The target was a lipocalin-like domain-containing protein.

Target sequence: MDRAKALLGQWKYAAITTDRAVDINGDGIVNIDLYNTQEMQQCLKDNITSFSERGENQKGSYSLNENSLPCSEDSEFTNVEQDNYELINDNSIIRFDNRNEMRIVEMTKERFVVDTDDVLGGKSVIVTITYVK

Starting minibinder: QLLKISAEEAESMSARELAELLFESYRENGDGDPETFIRENLRFVPGLYRIAVIQYFRQYVREYRRARQ

Predicted structure:
Amino acid sequence: MDRAKALLGQWKYAAITTDRAVDINGDGIVNIDLYNTQEMQQCLKDNITSFSERGENQKGSYSLNENSLPCSEDSEFTNVEQDNYELINDNSIIRFDNRNEMRIVEMTKERFVVDTDDVLGGKSVIVTITYVK
Amino acid sequence: QLLKISAEEAESMSARELAELLFESYRENGDGDPETFIRENLRFVPGLYRIAVIQYFRQYVREYRRARQ
Repeated sequence: MDRAKALLGQWKYAAITTDRAVDINGDGIVNIDLYNTQEMQQCLKDNITSFSERGENQKGSYSLNENSLPCSEDSEFTNVEQDNYELINDNSIIRFDNRNEMRIVEMTKERFVVDTDDVLGGKSVIVTITYVK
Repeated sequence: QLLKISAEEAESMSARELAELLFESYRENGDGDPETFIRENLRFVPGLYRIAVIQYFRQYVREYRRARQ
């Protein structure tokens, strides 16, 4: 499978977990499952991740955008994150210009799983994200 | 204008709490584009934490604007 081609398009979150329990929403409760618990808002879980090509010899475009049902937010500022990316290390790593790399754990045309480093609530963690089309 | 809290203070907060603190700073000290303000203050904050802070911050800005209408 050509991972560079498979990556292209729009993806939804399906699972988000960490290797240590964290508190994101400030309720004093820590969780390792961020997707199936109260830890993340629905508008965060509904974000759309996009990868697109720009052309030969150019880095790809990565964006994270709010979906059509944002919680309490006007649509004027729907883009949450924008970056350039490239696949490296035999197409096993998505390297970005401005954020931590994503290490591809598995990928199909309809699903992929990555690990990425983060700092959440004073803890260095590994975040595992499952994306689906 | 950048927020002046220690890295340890920022890292120990939940995303919602940090966003609230940044919004209060913006309201009292910022006079420019709120998107520029939040992105400059989060330049070195990684990944999912930054994303969560930005989205909470936007909620505070929206609530503020609606209260003034």

None of these binders was made or tested; every structure and outcome is a prediction.

The first round put isoleucine in place of the binder's Ala15 and serine in place of Arg39, and scored far below the starting design, our baseline. Ala15 had made a backbone hydrogen bond to target Ile24, while Arg39 had bonded to the backbone of target Asn79 and Val80. The variant had no reliable placement, and the blame could not be divided.

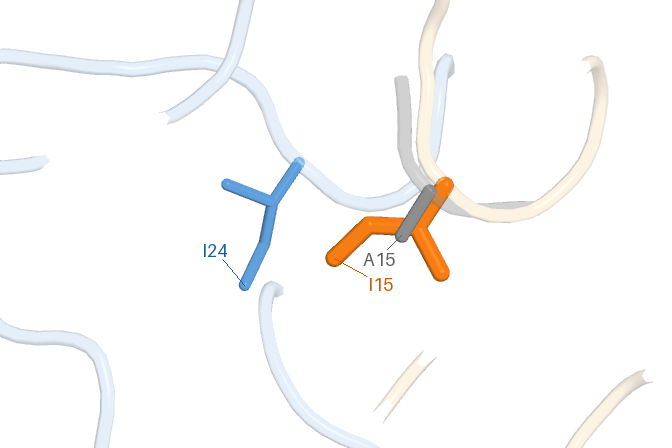
Isoleucine in place of Ala15 beside target Ile24, with the old side chain gray, the new one orange and the target blue. Only one of the repeated predictions is pictured each time, with dashes for its possible hydrogen bonds; the text counts only contacts that most of the models share.

With lysine in place of Arg16 and serine in place of Gln55, round two was predicted to bind worse. Lysine kept the backbone bond to target Ile24 but lost the bond to Asn25. Serine bonded to target Gln41, giving up glutamine's bonds to Asn47 and Glu66 and its packing against Val80. Either loss could have mattered.

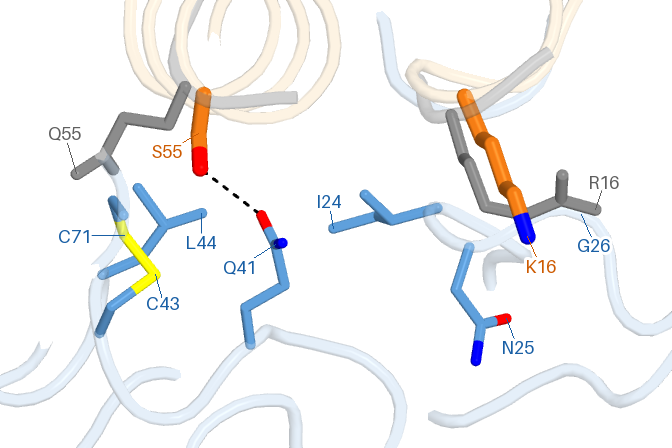
Lysine in place of Arg16 and serine in place of Gln55, with target Ile24, Asn25, Gln41 and Leu44.

Round three tried tyrosine in place of Ala15, which was predicted to be very harmful. No trustworthy complex emerged. Both larger residues tried here had fared badly, suggesting little room where the binder's second helix met the backbone of target Ile24.

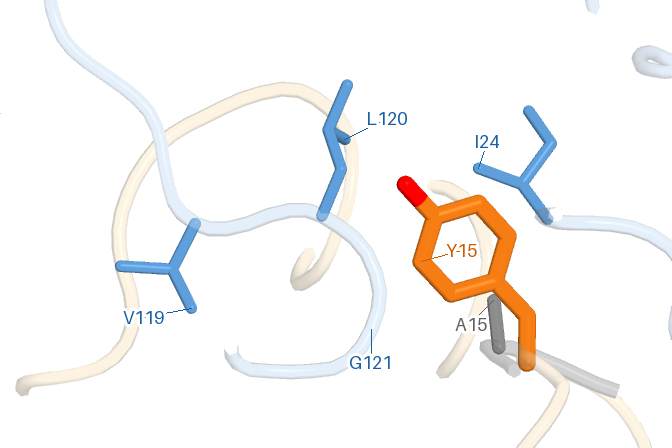
Tyrosine in place of Ala15, near target Ile24, Val119 and Leu120.

Next came lysine in place of Ser14 and tyrosine in place of Leu48, together scoring far below the baseline. Ser14 had rested against target Asp23 and Ile24, and Leu48 against target Met40. A bulky ring may have fitted poorly there, but the pose was uncertain and lysine could equally have been responsible.

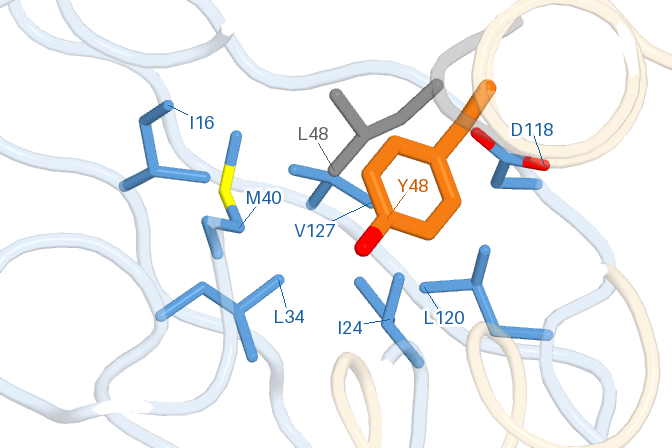
Tyrosine in place of Leu48, overlaid on the baseline pose near target Met40, Asp118 and Leu120.

In round five, glutamate in place of Ser12 and threonine in place of Arg16 gave worse predicted binding. Ser12 had only grazed target Gly121 and Gly122, whereas Arg16 had bonded to target Ile24 and Asn25. That made arginine the likelier loss, though no dependable structure confirmed it.

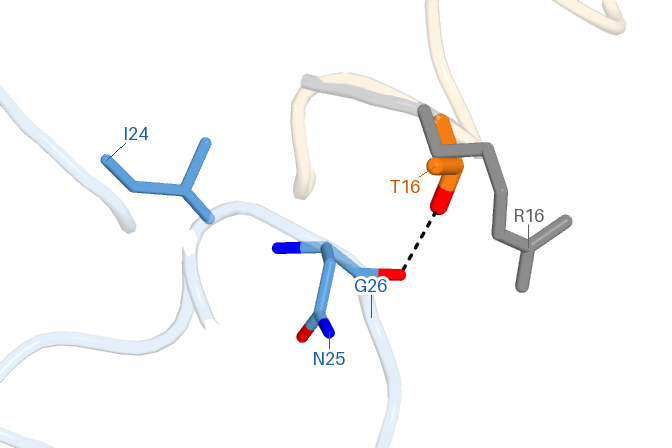
Threonine in place of Arg16, beside target Ile24, Asn25 and Gly26.

Serine in place of Glu35, the sixth round's mutation, scored below the baseline. Glu35, in the third helix, had leaned on target Phe77. Serine perhaps lacked the length to reach that ring, although the variant's placement was unclear.

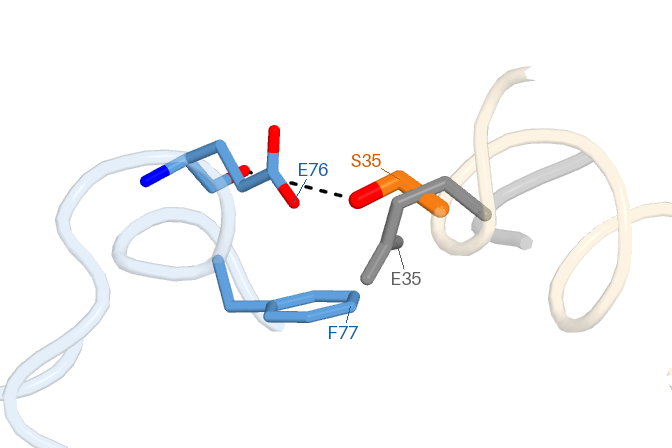
Serine in place of Glu35, near target Glu76 and Phe77.

Round seven combined histidine in place of Glu11 with leucine in place of Tyr56, and was predicted to be harmful. Glu11 had bonded backbone to backbone with target Gly122, and Tyr56 had lain against target Asn25 and Gln41. Leucine may have covered those amides less well than a flat ring, but without a reliable pose the cause stayed open.

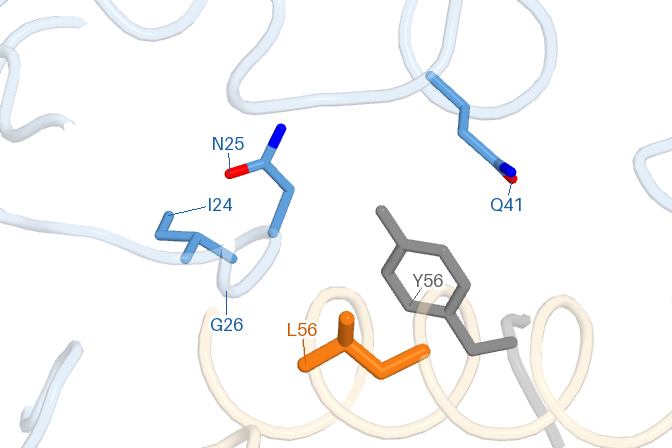
Leucine in place of Tyr56, with target Asn25 and Gln41.

Threonine in place of Ser12, in round eight, scored about level with the baseline and was not kept. Serine's faint touch on target Gly121 and Gly122 gave way to no consistent contact, so this position in the first helix probably contributed little.

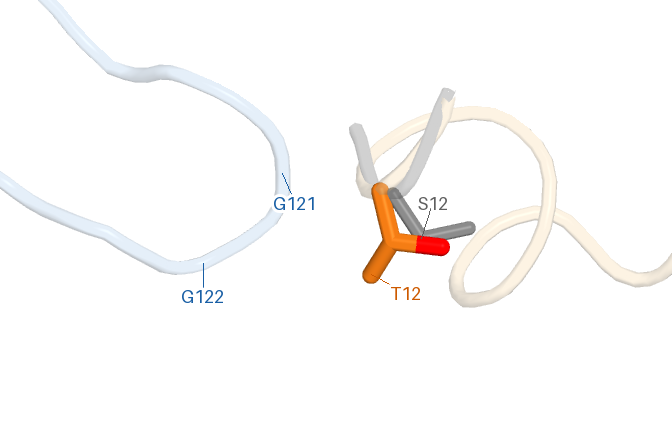
Threonine in place of Ser12, near target Gly121 and Gly122.

The ninth round put lysine in place of Tyr49 and phenylalanine in place of Gln59, and was predicted to bind worse. Lysine still lay against target Leu120, as tyrosine had. Phenylalanine, with no polar group, lost glutamine's hydrogen bonds to target Gln41 and the Cys71 backbone and hardly touched either. That was a plausible cause, though neither mutation was tried alone.

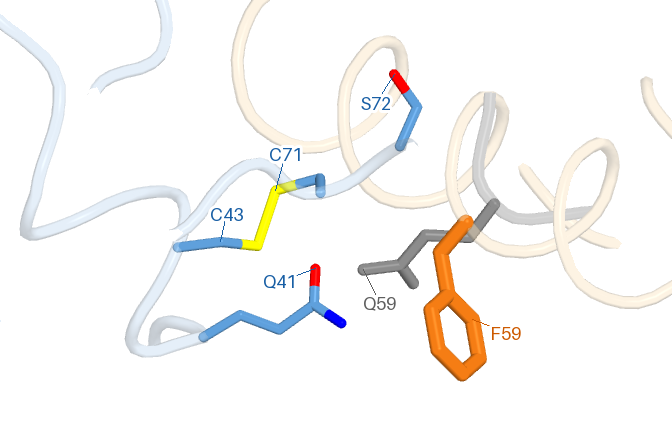
Phenylalanine in place of Gln59, beside target Gln41 and Cys71.

Lysine in place of Gly47 and asparagine in place of Arg58 left round ten far below the baseline. Gly47, in a loop, had just brushed target Arg99 and Asp118; Arg58, in the fourth helix, had bonded to the backbone of target Phe77 and Asn79. Lost loop flexibility or shorter reach might explain it, but the variant could not be placed with confidence.

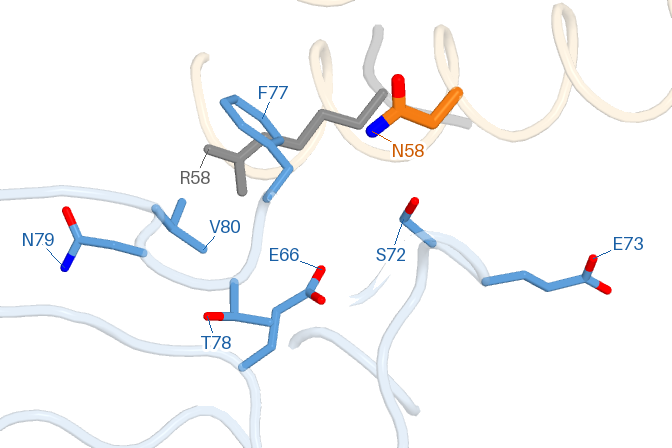
Asparagine in place of Arg58, with target Glu66, Phe77 and Asn79.

Round eleven, lysine in place of Arg62, was predicted to be harmless but no help. Lysine kept the packing against target Ser72 and Glu73, and exchanged a bond to the Ser72 backbone for a salt bridge with Glu73. The trade seemed even, and the starting design remained the baseline.

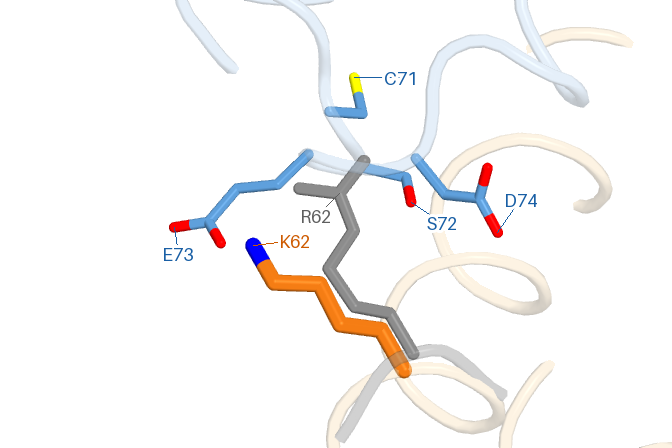
Lysine in place of Arg62, beside target Ser72 and Glu73.

Round twelve put threonine in place of Ile51 and glutamate in place of Gln59, and was predicted to bind better. Threonine kept contact with target Leu64 and Val80 and touched Leu44 instead of Glu81. Glutamate retained the hydrogen bond to target Gln41, lost the one to the Cys71 backbone, and lay against Cys43 and Cys71.

Nearby, the binder's Arg58 gained packing against target Cys71, and its Arg62 gained bonds to the backbone of target Pro70 and Cys71, while its Arg50 lost a salt bridge with target Glu81. The fourth helix may have settled closer to that target loop. Neither mutation could be credited alone, and both entered the baseline.

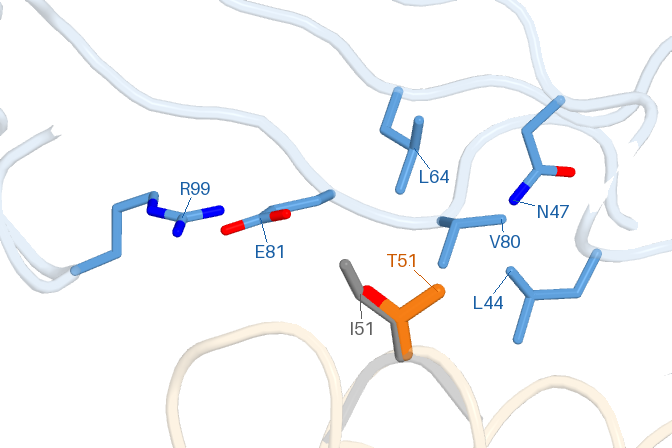
Threonine in place of Ile51, among target Leu44, Leu64, Val80 and Glu81.

Lysine in place of Pro46, in round thirteen, scored above that new baseline. Proline had rested against target Arg99; lysine instead lay along target Asn98 and hydrogen-bonded to its backbone. A flexible donor probably suited this loop position better than proline, which has none to offer. This mutation was carried forward too.

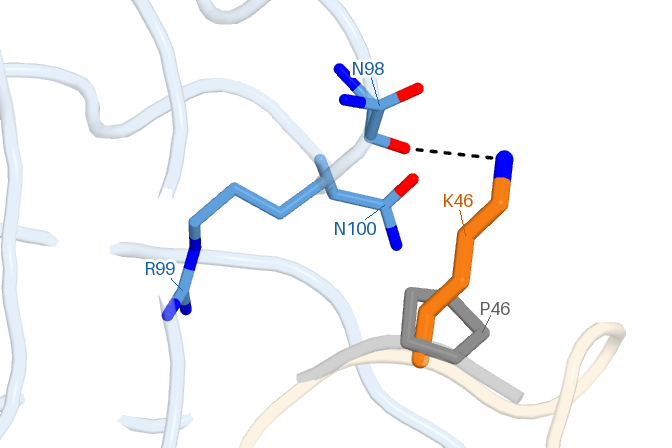
Lysine in place of Pro46, beside target Asn98 and Arg99.

Round fourteen tried aspartate in place of Leu48, and predicted binding was far worse. Leucine had packed against target Met40 while its backbone bonded to target Asp118. No credible pose remained. A negative charge beside methionine and another aspartate was probably costly, and the earlier tyrosine result was also consistent with a need for a medium-sized, nonpolar side chain.

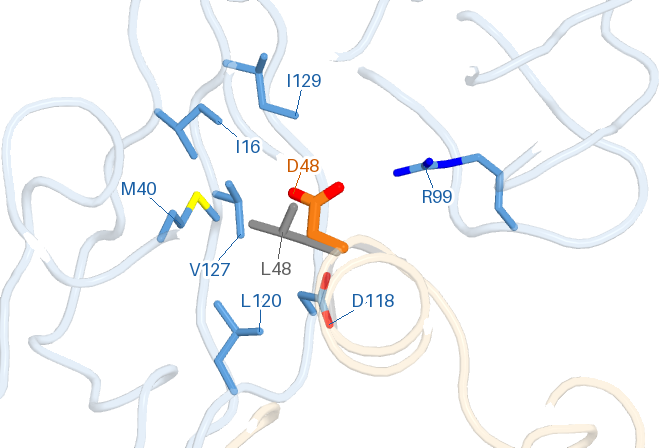
Aspartate in place of Leu48, overlaid on the baseline pose near target Met40 and Asp118.

With serine in place of Lys46 and methionine in place of Arg58, round fifteen scored far below the baseline. Serine left target Asn98 for Arg99. Methionine kept only the packing against target Phe77, losing the bonds to the Phe77 and Asn79 backbone and the salt bridge arginine by now made with target Glu66. Other contacts went too, including a salt bridge from binder Arg66 to target Glu73, so the damage seemed to spread.

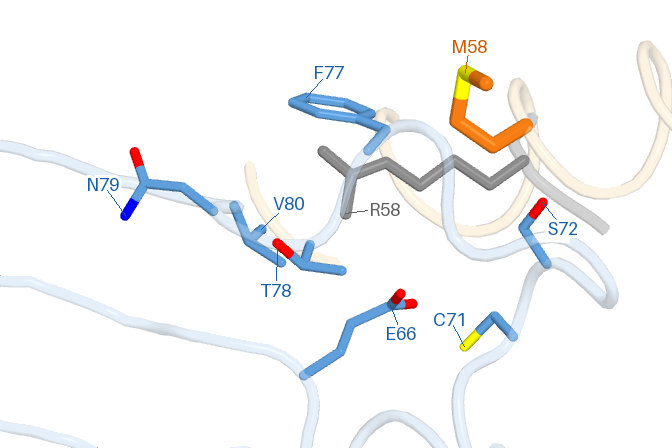
Methionine in place of Arg58, with target Glu66, Phe77 and Asn79.

Round sixteen paired tyrosine in place of Arg16 with phenylalanine in place of Glu35, a combination predicted to be very harmful. Tyrosine still touched target Asn25 but lost the hydrogen bonds to it and Ile24. Phenylalanine kept contact with target Phe77 and added Asp74. The binder's Arg39 and Lys46 also lost bonds to the target backbone, which the extra packing apparently could not offset.

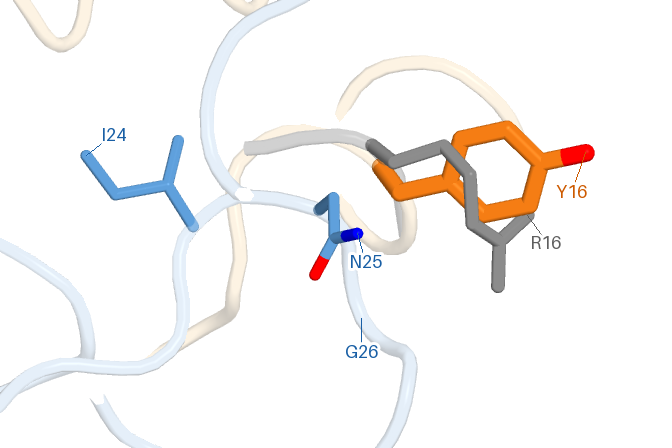
Tyrosine in place of Arg16, beside target Ile24, Asn25 and Gly26.

Histidine in place of Arg58, in round seventeen, was predicted to bind far worse. It preserved the packing against target Cys71, Ser72 and Phe77, but lost the Glu66 salt bridge and the bonds to the Phe77 and Asn79 backbone. This lone mutation pointed to arginine's combination of reach, charge and hydrogen-bond donors, which asparagine and methionine also lacked.

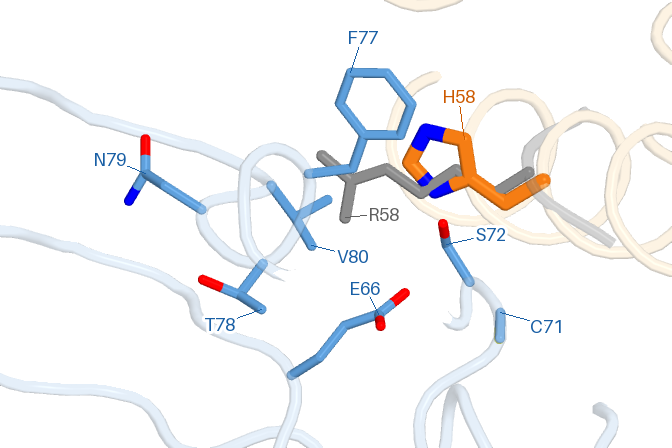
Histidine in place of Arg58, among target Glu66, Cys71, Ser72, Phe77 and Asn79.

The best design came from round thirteen, with lysine in place of Pro46, threonine in place of Ile51 and glutamate in place of Gln59. It was predicted to bind far better than the start, through a confidently modelled interface.

Final sequence: QLLKISAEEAESMSARELAELLFESYRENGDGDPETFIRENLRFVKGLYRTAVIQYFREYVREYRRARQ

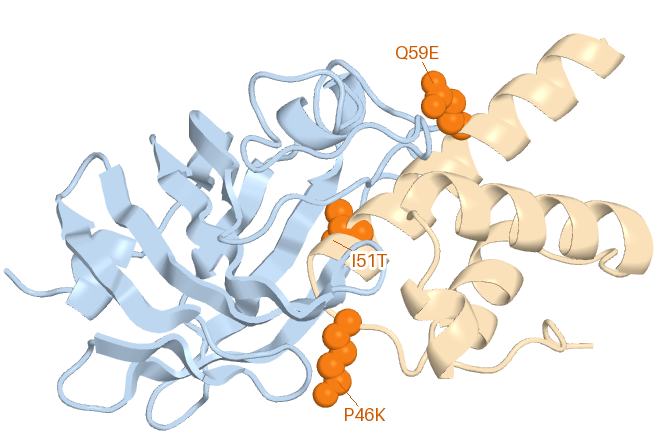
The whole final complex, with the target pale blue, the binder pale orange and the changed side chains as orange spheres.

What did this target want? The predictions favored long hydrogen-bond donors reaching the backbone of its loops: most clearly the binder's Arg58, which also paired with target Glu66, along with Lys46 and probably Arg16. At binder position 62, arginine or lysine served. They also favored a small residue at 15, leucine at 48 against target Met40, and glutamate over serine at 35 against target Phe77. Along the binder's fourth helix they preferred Thr51 and Glu59 as a pair, with less direct support for keeping Gln55 and Tyr56. They argued against bulk at 15, a negative charge at 48, and replacements that kept the packing but surrendered the hydrogen bonds, above all at 58.